Designing a minibinder for L-dopachrome isomerase

A phenylalanine ends the chain of the target, bacterial L-dopachrome isomerase, and lies against a helical binder of 92 residues. Every structure and outcome here is computed, so even believable effects on binding remain unmeasured predictions.

Target sequence: MIYERTDFMPFIDVKTNVAFSKEKADELMKELSGSLKAIGKSETYVMCAVNDALKMRFQGSDEPTAIVEVKLLGKGTKDGYAKVTENICGIMQSYGVEGKRCYVKYDEVEHWGMDSFMF

Starting binder: GRMRVIELLNELIRILERYIPEATPNNRGFAQLILKPLRGAKKASKKLMIKRSRLAIDMLKVLIKSAPEKYAKQLRATIKKLEKALKEYEGE

A model of the two together, with the target as the first chain:
Amino acid sequence: MIYERTDFMPFIDVKTNVAFSKEKADELMKELSGSLKAIGKSETYVMCAVNDALKMRFQGSDEPTAIVEVKLLGKGTKDGYAKVTENICGIMQSYGVEGKRCYVKYDEVEHWGMDSFMF
Amino acid sequence: GRMRVIELLNELIRILERYIPEATPNNRGFAQLILKPLRGAKKASKKLMIKRSRLAIDMLKVLIKSAPEKYAKQLRATIKKLEKALKEYEGE
């Protein structure tokens, strides 16, 4: 029986009003990519981006805030997402965004391509 | 030639199909993902067959790092043959 679960090749997109140097953004991206190893995912096809120093407000203020968007091919589980969310929030807190001001969302997509091939 | 490439693609597919039932959930899903370019390559024209085969090979090399040696050994051996066959086919 072939399983339908194909939650691979995630794109982790950080949007935040906190400003980072290039070096700090690189460190953040490495930590985010590496955090997926804890749930058995290889880093090889993980893509990260950091969109920092954005004009953002949350709960009526511009104190440090972020949304971390995770786009992935296929479907994950709520339990798997919960573990990833804990890891992401912990990382973002060490980079200046409190957990209560950090959204994490998951976009499960059906159509994903690479190298002129559709999966 | 083309038929040799198809034979080796089929062998990779068979190895993955045997592995999948006993793989961990992550490796099972990743192996199933790799089957897509393998099967797609068989149906493609020469240029696309070669390209899709090479994509599948790259993905297989990632899977091999965590697959049991019983399967990793078979995959490595077949990949080596396929790389040679693809190079020969591309030059025809």

Each variant makes substitutions in the best binder so far, called the reference.

Problem 1. How does the binder fare with N26H in helix 2 and R52N in helix 3? Solution. It underperforms badly in silico, with no reliable pose. In the reference, N26 hydrogen-bonds to the target's K41 and G40 backbone, while R52 lies against the target's F117. Histidine may misalign those bonds and asparagine may be too short, but the effects cannot be separated.

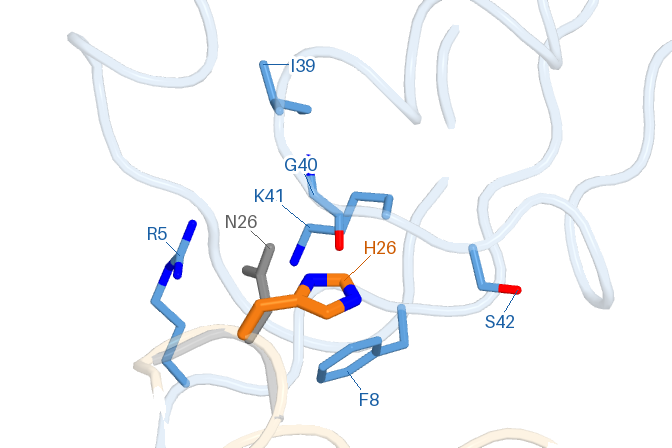
N26H overlaid on the reference pose near target G40 and K41, with the old side chain gray, the new one orange and target residues blue. In every panel, a dashed line is a polar contact in that particular model; the text goes by what most predictions agree on, which may be fewer bonds.

Problem 2. What do M59G and V62A, both in helix 3, do? Solution. The variant comes out far behind in the prediction. M59 normally rests on the target's Y45 and F119, and V62 on its T44. With both shortened, no convincing complex forms, plausibly because nonpolar packing is lost or glycine loosens the helix.

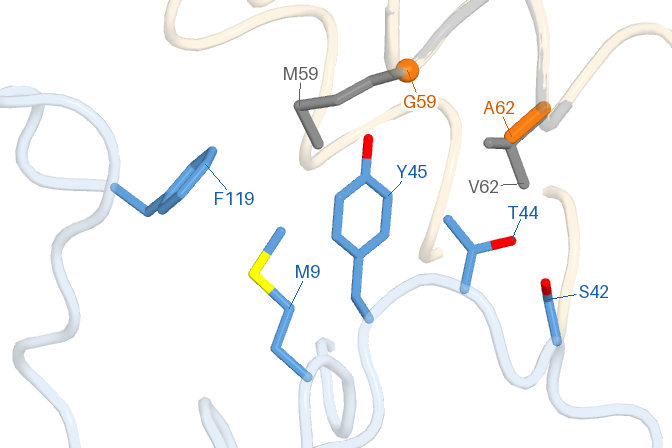
M59G and V62A overlaid on the reference pose near target T44, Y45 and F119.

Problem 3. What is the effect of K51Q in helix 3? Solution. The prediction is essentially level. Lysine forms a salt bridge with the target's D115, whereas glutamine hydrogen-bonds to that residue's side chain and backbone. A neutral donor apparently serves as well as a charge. K51 stays.

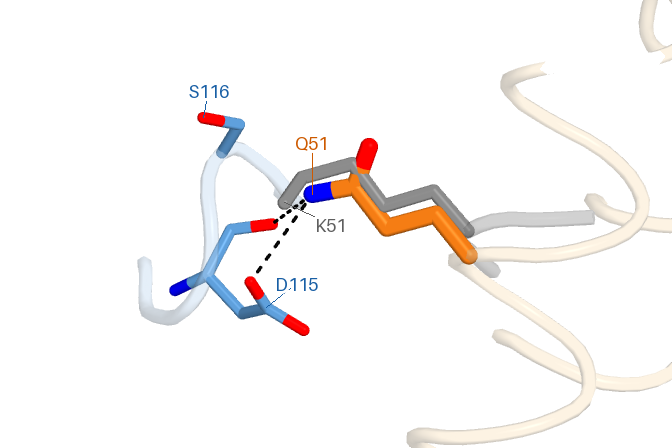
K51Q beside target D115 and S116.

Problem 4. How do G29I in helix 2 and M59K in helix 3 perform together? Solution. By the model, the variant is far less likely to bind, and its placement is uncertain. G29 just grazes the target's R5, T6 and F8, perhaps leaving no room for isoleucine. Lysine brings a charge where M59 meets the rings of target Y45 and F119. Either could be responsible.

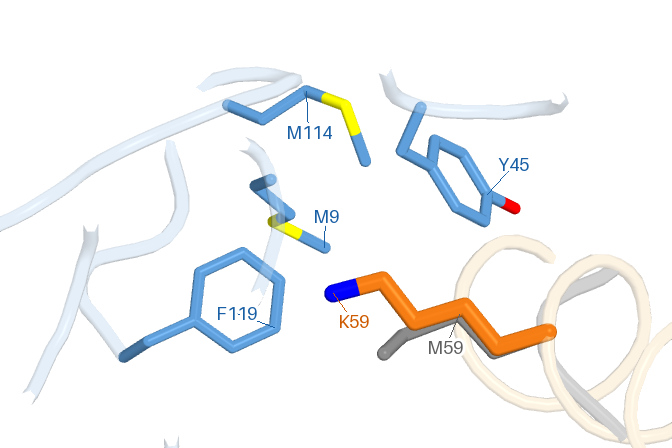
M59K overlaid on the reference pose near target Y45 and F119.

Problem 5. What follows from R39A in helix 2? Solution. The variant ties with the reference in silico. Neither arginine nor alanine holds a lasting contact with the target, so the long side chain seems dispensable. The reference is unchanged.

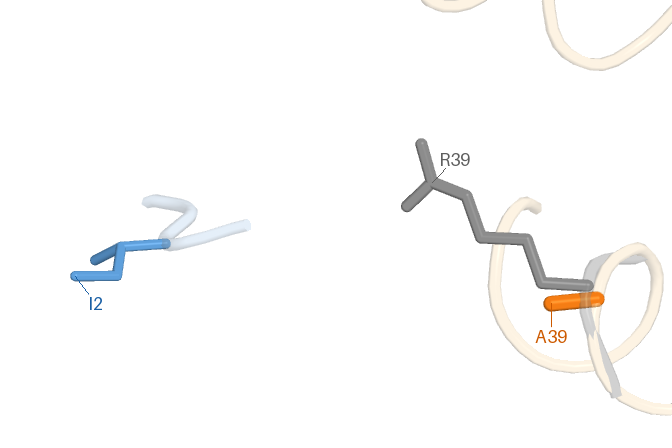
R39A with target I2.

Problem 6. What happens with I20F in helix 1 and L55Y in helix 3? Solution. The pair falls far behind in the prediction, yielding no trustworthy pose. I20 has no regular target contact, while L55 sits against the target's F117. The larger rings might crowd the binder's own fold, the interface or both.

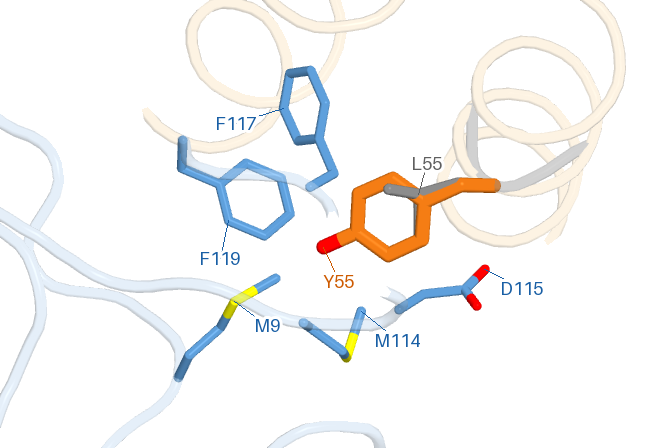
L55Y overlaid on the reference pose near target M114, F117 and F119.

Problem 7. How does R52W in helix 3 compare? Solution. It outperforms the reference in silico. Arginine touches the target's F117; tryptophan keeps that contact, also rests on target S116 and hydrogen-bonds to the target's D115 backbone. An indole offers both a broad face and an NH donor, which probably suits this loop. R52W enters the reference.

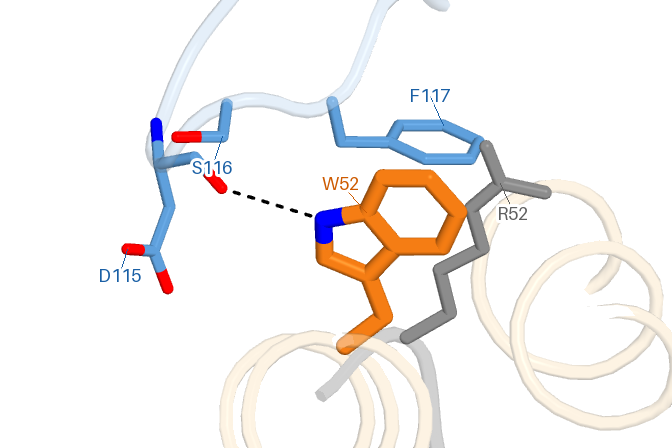
R52W beside target D115, S116 and F117.

Problem 8. What comes of I20M in helix 1 with L55F in helix 3? Solution. This variant is less likely to bind, by the model. Position 20 stays off the interface. F55 extends leucine's contact with target F117 to M114 and F119. However, the binder's P37 loses target F119, and its W52 loses target S116 and the D115 backbone bond. The ring may displace its neighbors, though it is not tested alone.

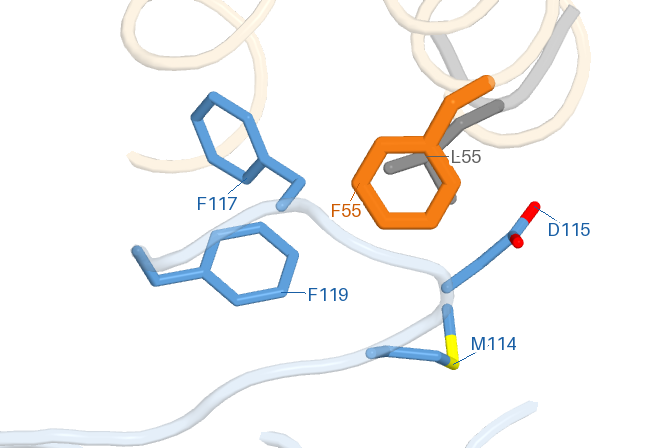
L55F among target M114, D115, F117 and F119.

Problem 9. What does P37Q in helix 2 do? Solution. In silico it underperforms by a wide margin, and the model cannot place it with confidence. Proline nestles against the target's F117 and F119. A longer, polar side chain probably fits those rings poorly, and removing proline may also reshape the helix.

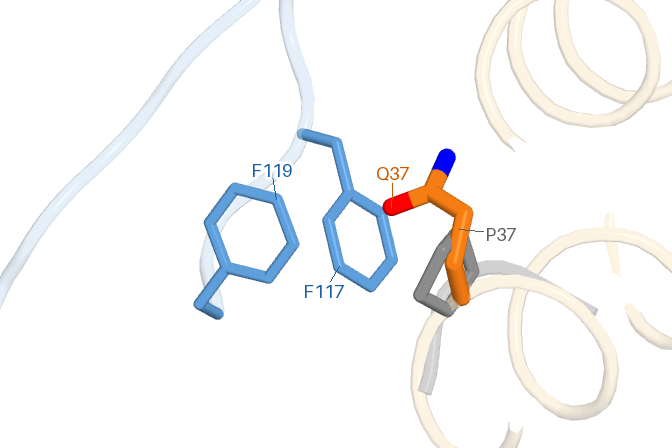
P37Q overlaid on the reference pose near target F117 and F119.

Problem 10. How does G40I in helix 2 fare? Solution. The prediction puts it far behind, without a dependable pose. The binder's G40 only brushes the target's F117, so a branched side chain likely demands space that is unavailable.

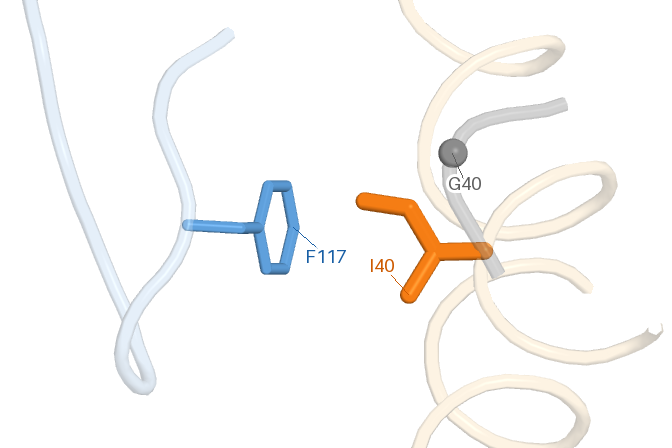
G40I beside target F117.

Problem 11. What is the result of L33A in helix 2? Solution. It underperforms in silico. Leucine spans the target's F8, L73 and F119, but alanine reaches only F8. The lost hydrophobic packing is the likely cause, and L33 stays.

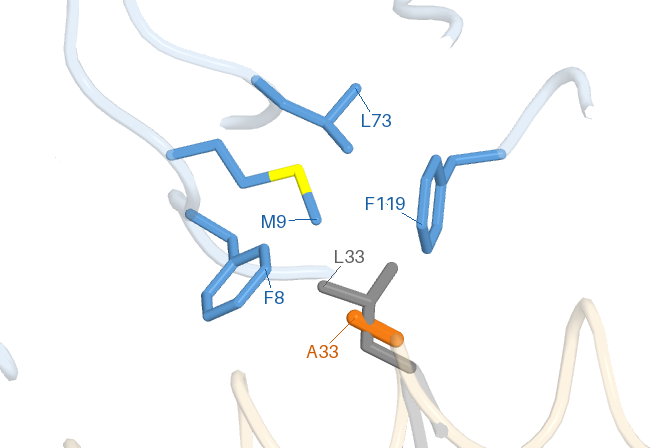
L33A among target F8, M9, L73 and F119.

Problem 12. How does K51R in helix 3 perform? Solution. By the model, binding is about as likely as before. Arginine preserves lysine's salt bridge to target D115. Elsewhere, the binder's P25 and R28 gain hydrogen bonds to the target backbone at R5 and Y3, respectively, without evident benefit. K51 is retained.

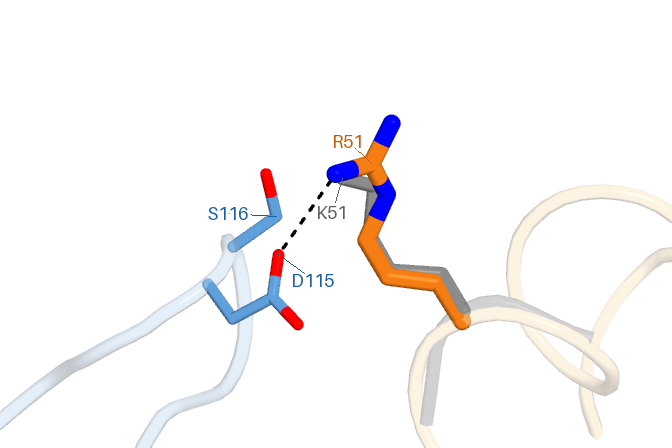
K51R beside target D115 and S116.

Problem 13. What follows from Q32R in helix 2? Solution. The variant comes out ahead in the prediction. Glutamine has no persistent contact in the current reference, whereas arginine forms a salt bridge with target E4. The binder's P25 also gains packing against target Y3 and a backbone hydrogen bond to target R5, which the binder's N26 now touches. The charge pair may steady this end of the target. Q32R is carried forward.

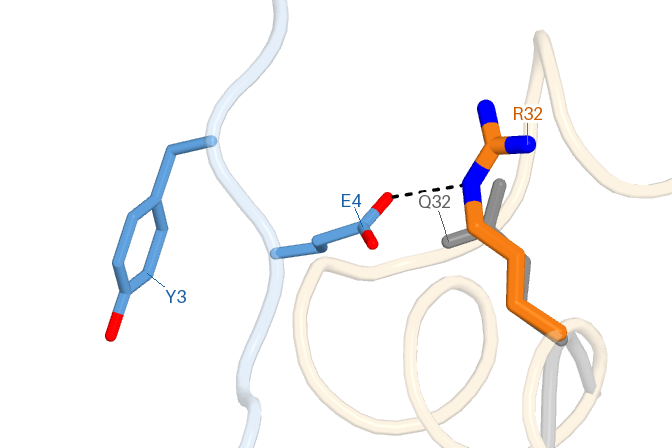
Q32R beside target Y3 and E4.

Problem 14. What do I20M in helix 1 and L35I in helix 2 do together? Solution. The model makes this variant more likely to bind. Neither position has a steady target contact before or after, although the binder's R32 now also packs against target E4. The contacts do not explain the gain well, and neither substitution can be credited alone. Both join the reference.

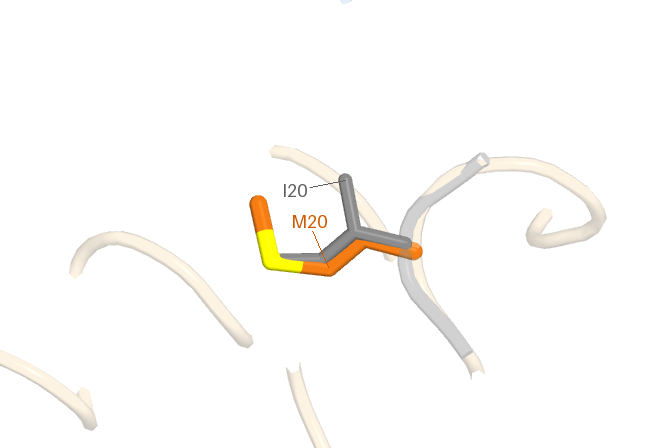
I20M, with no target residue near enough to draw.

Problem 15. How does L60I in helix 3 compare? Solution. It comes out about even in the prediction. Both residues are similarly hydrophobic, and neither engages the target consistently. L60 remains.

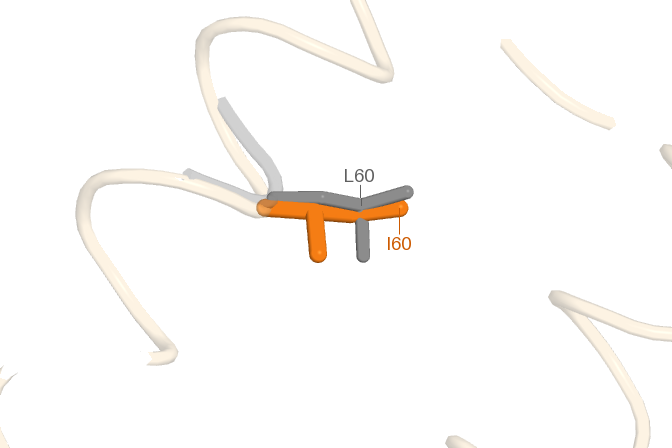
L60I, with no target residue near enough to draw.

Problem 16. What happens with R32E and P37V, both in helix 2? Solution. The variant underperforms heavily in silico. Valine still touches the target's F117 and F119, as proline does, but glutamate loses the salt bridge to target E4. The binder's P25 also lets go of target Y3 and R5, and its R28 of target I2. Repulsion between the glutamates is plausible, though valine may contribute.

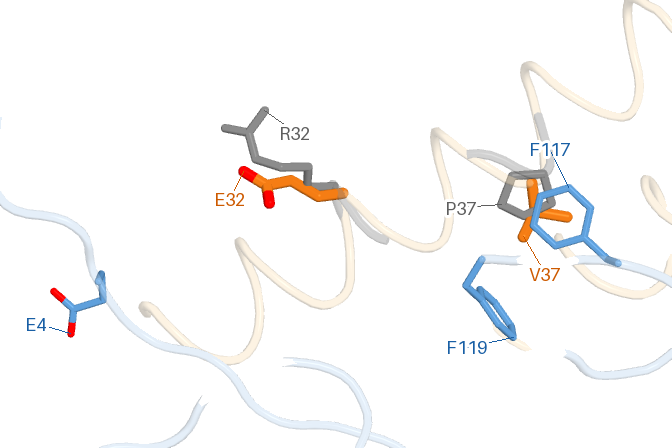
R32E and P37V with target E4, F117 and F119.

Problem 17. What is the effect of E17R in helix 1? Solution. The variant neither leads nor trails appreciably in silico. Position 17 has no steady target contact with either charge, which probably explains the indifference. E17 is kept.

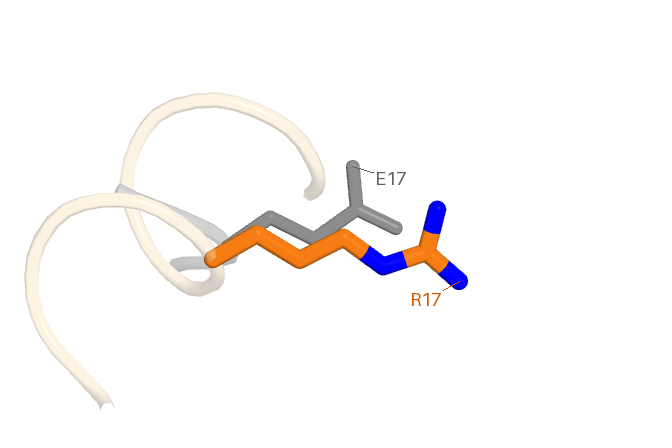
E17R, with no target residue near enough to draw.

The best design overall is variant 14, carrying I20M, Q32R, L35I and R52W. It comes out far ahead of the start in the prediction, with a confidently modelled interface.

Final binder: GRMRVIELLNELIRILERYMPEATPNNRGFARLIIKPLRGAKKASKKLMIKWSRLAIDMLKVLIKSAPEKYAKQLRATIKKLEKALKEYEGE

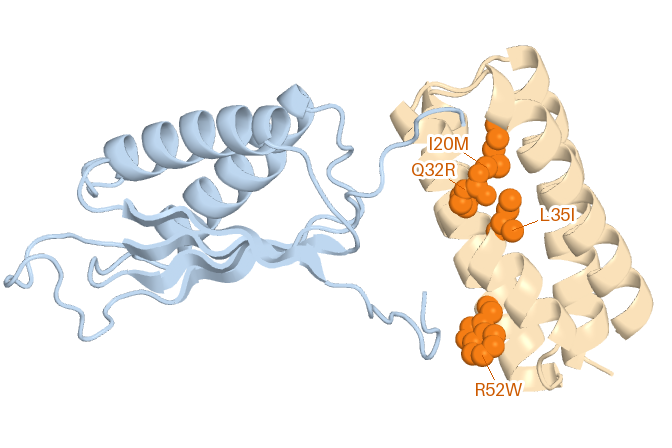
The final complex, with the target pale blue, the binder pale orange and side chains that differ from the start as orange spheres.

The predictions favor close nonpolar packing on the target's F8, Y45, L73, F117 and F119, supplied by the binder's F30, L33, P37, L55 and M59, along with K36. Binder V62 covers target T44. Position 33 needs leucine's reach, and position 40 seems to need the clearance of glycine.

Around this patch, the model favors tryptophan at binder position 52 against the target's D115 to F117 loop, and arginine at 32 opposite target E4. Lysine, arginine and glutamine at binder position 51 all suit target D115. The binder's P25 and R28 hold the target's N-terminal backbone, while its N26 hydrogen-bonds to target K41.

The predictions argue against alanine at binder position 33, glutamine at 37 and isoleucine at 40. Aromatic rings at 55, glycine or lysine at 59 and glutamate at 32 also look unfavorable, although each is tested only alongside another substitution.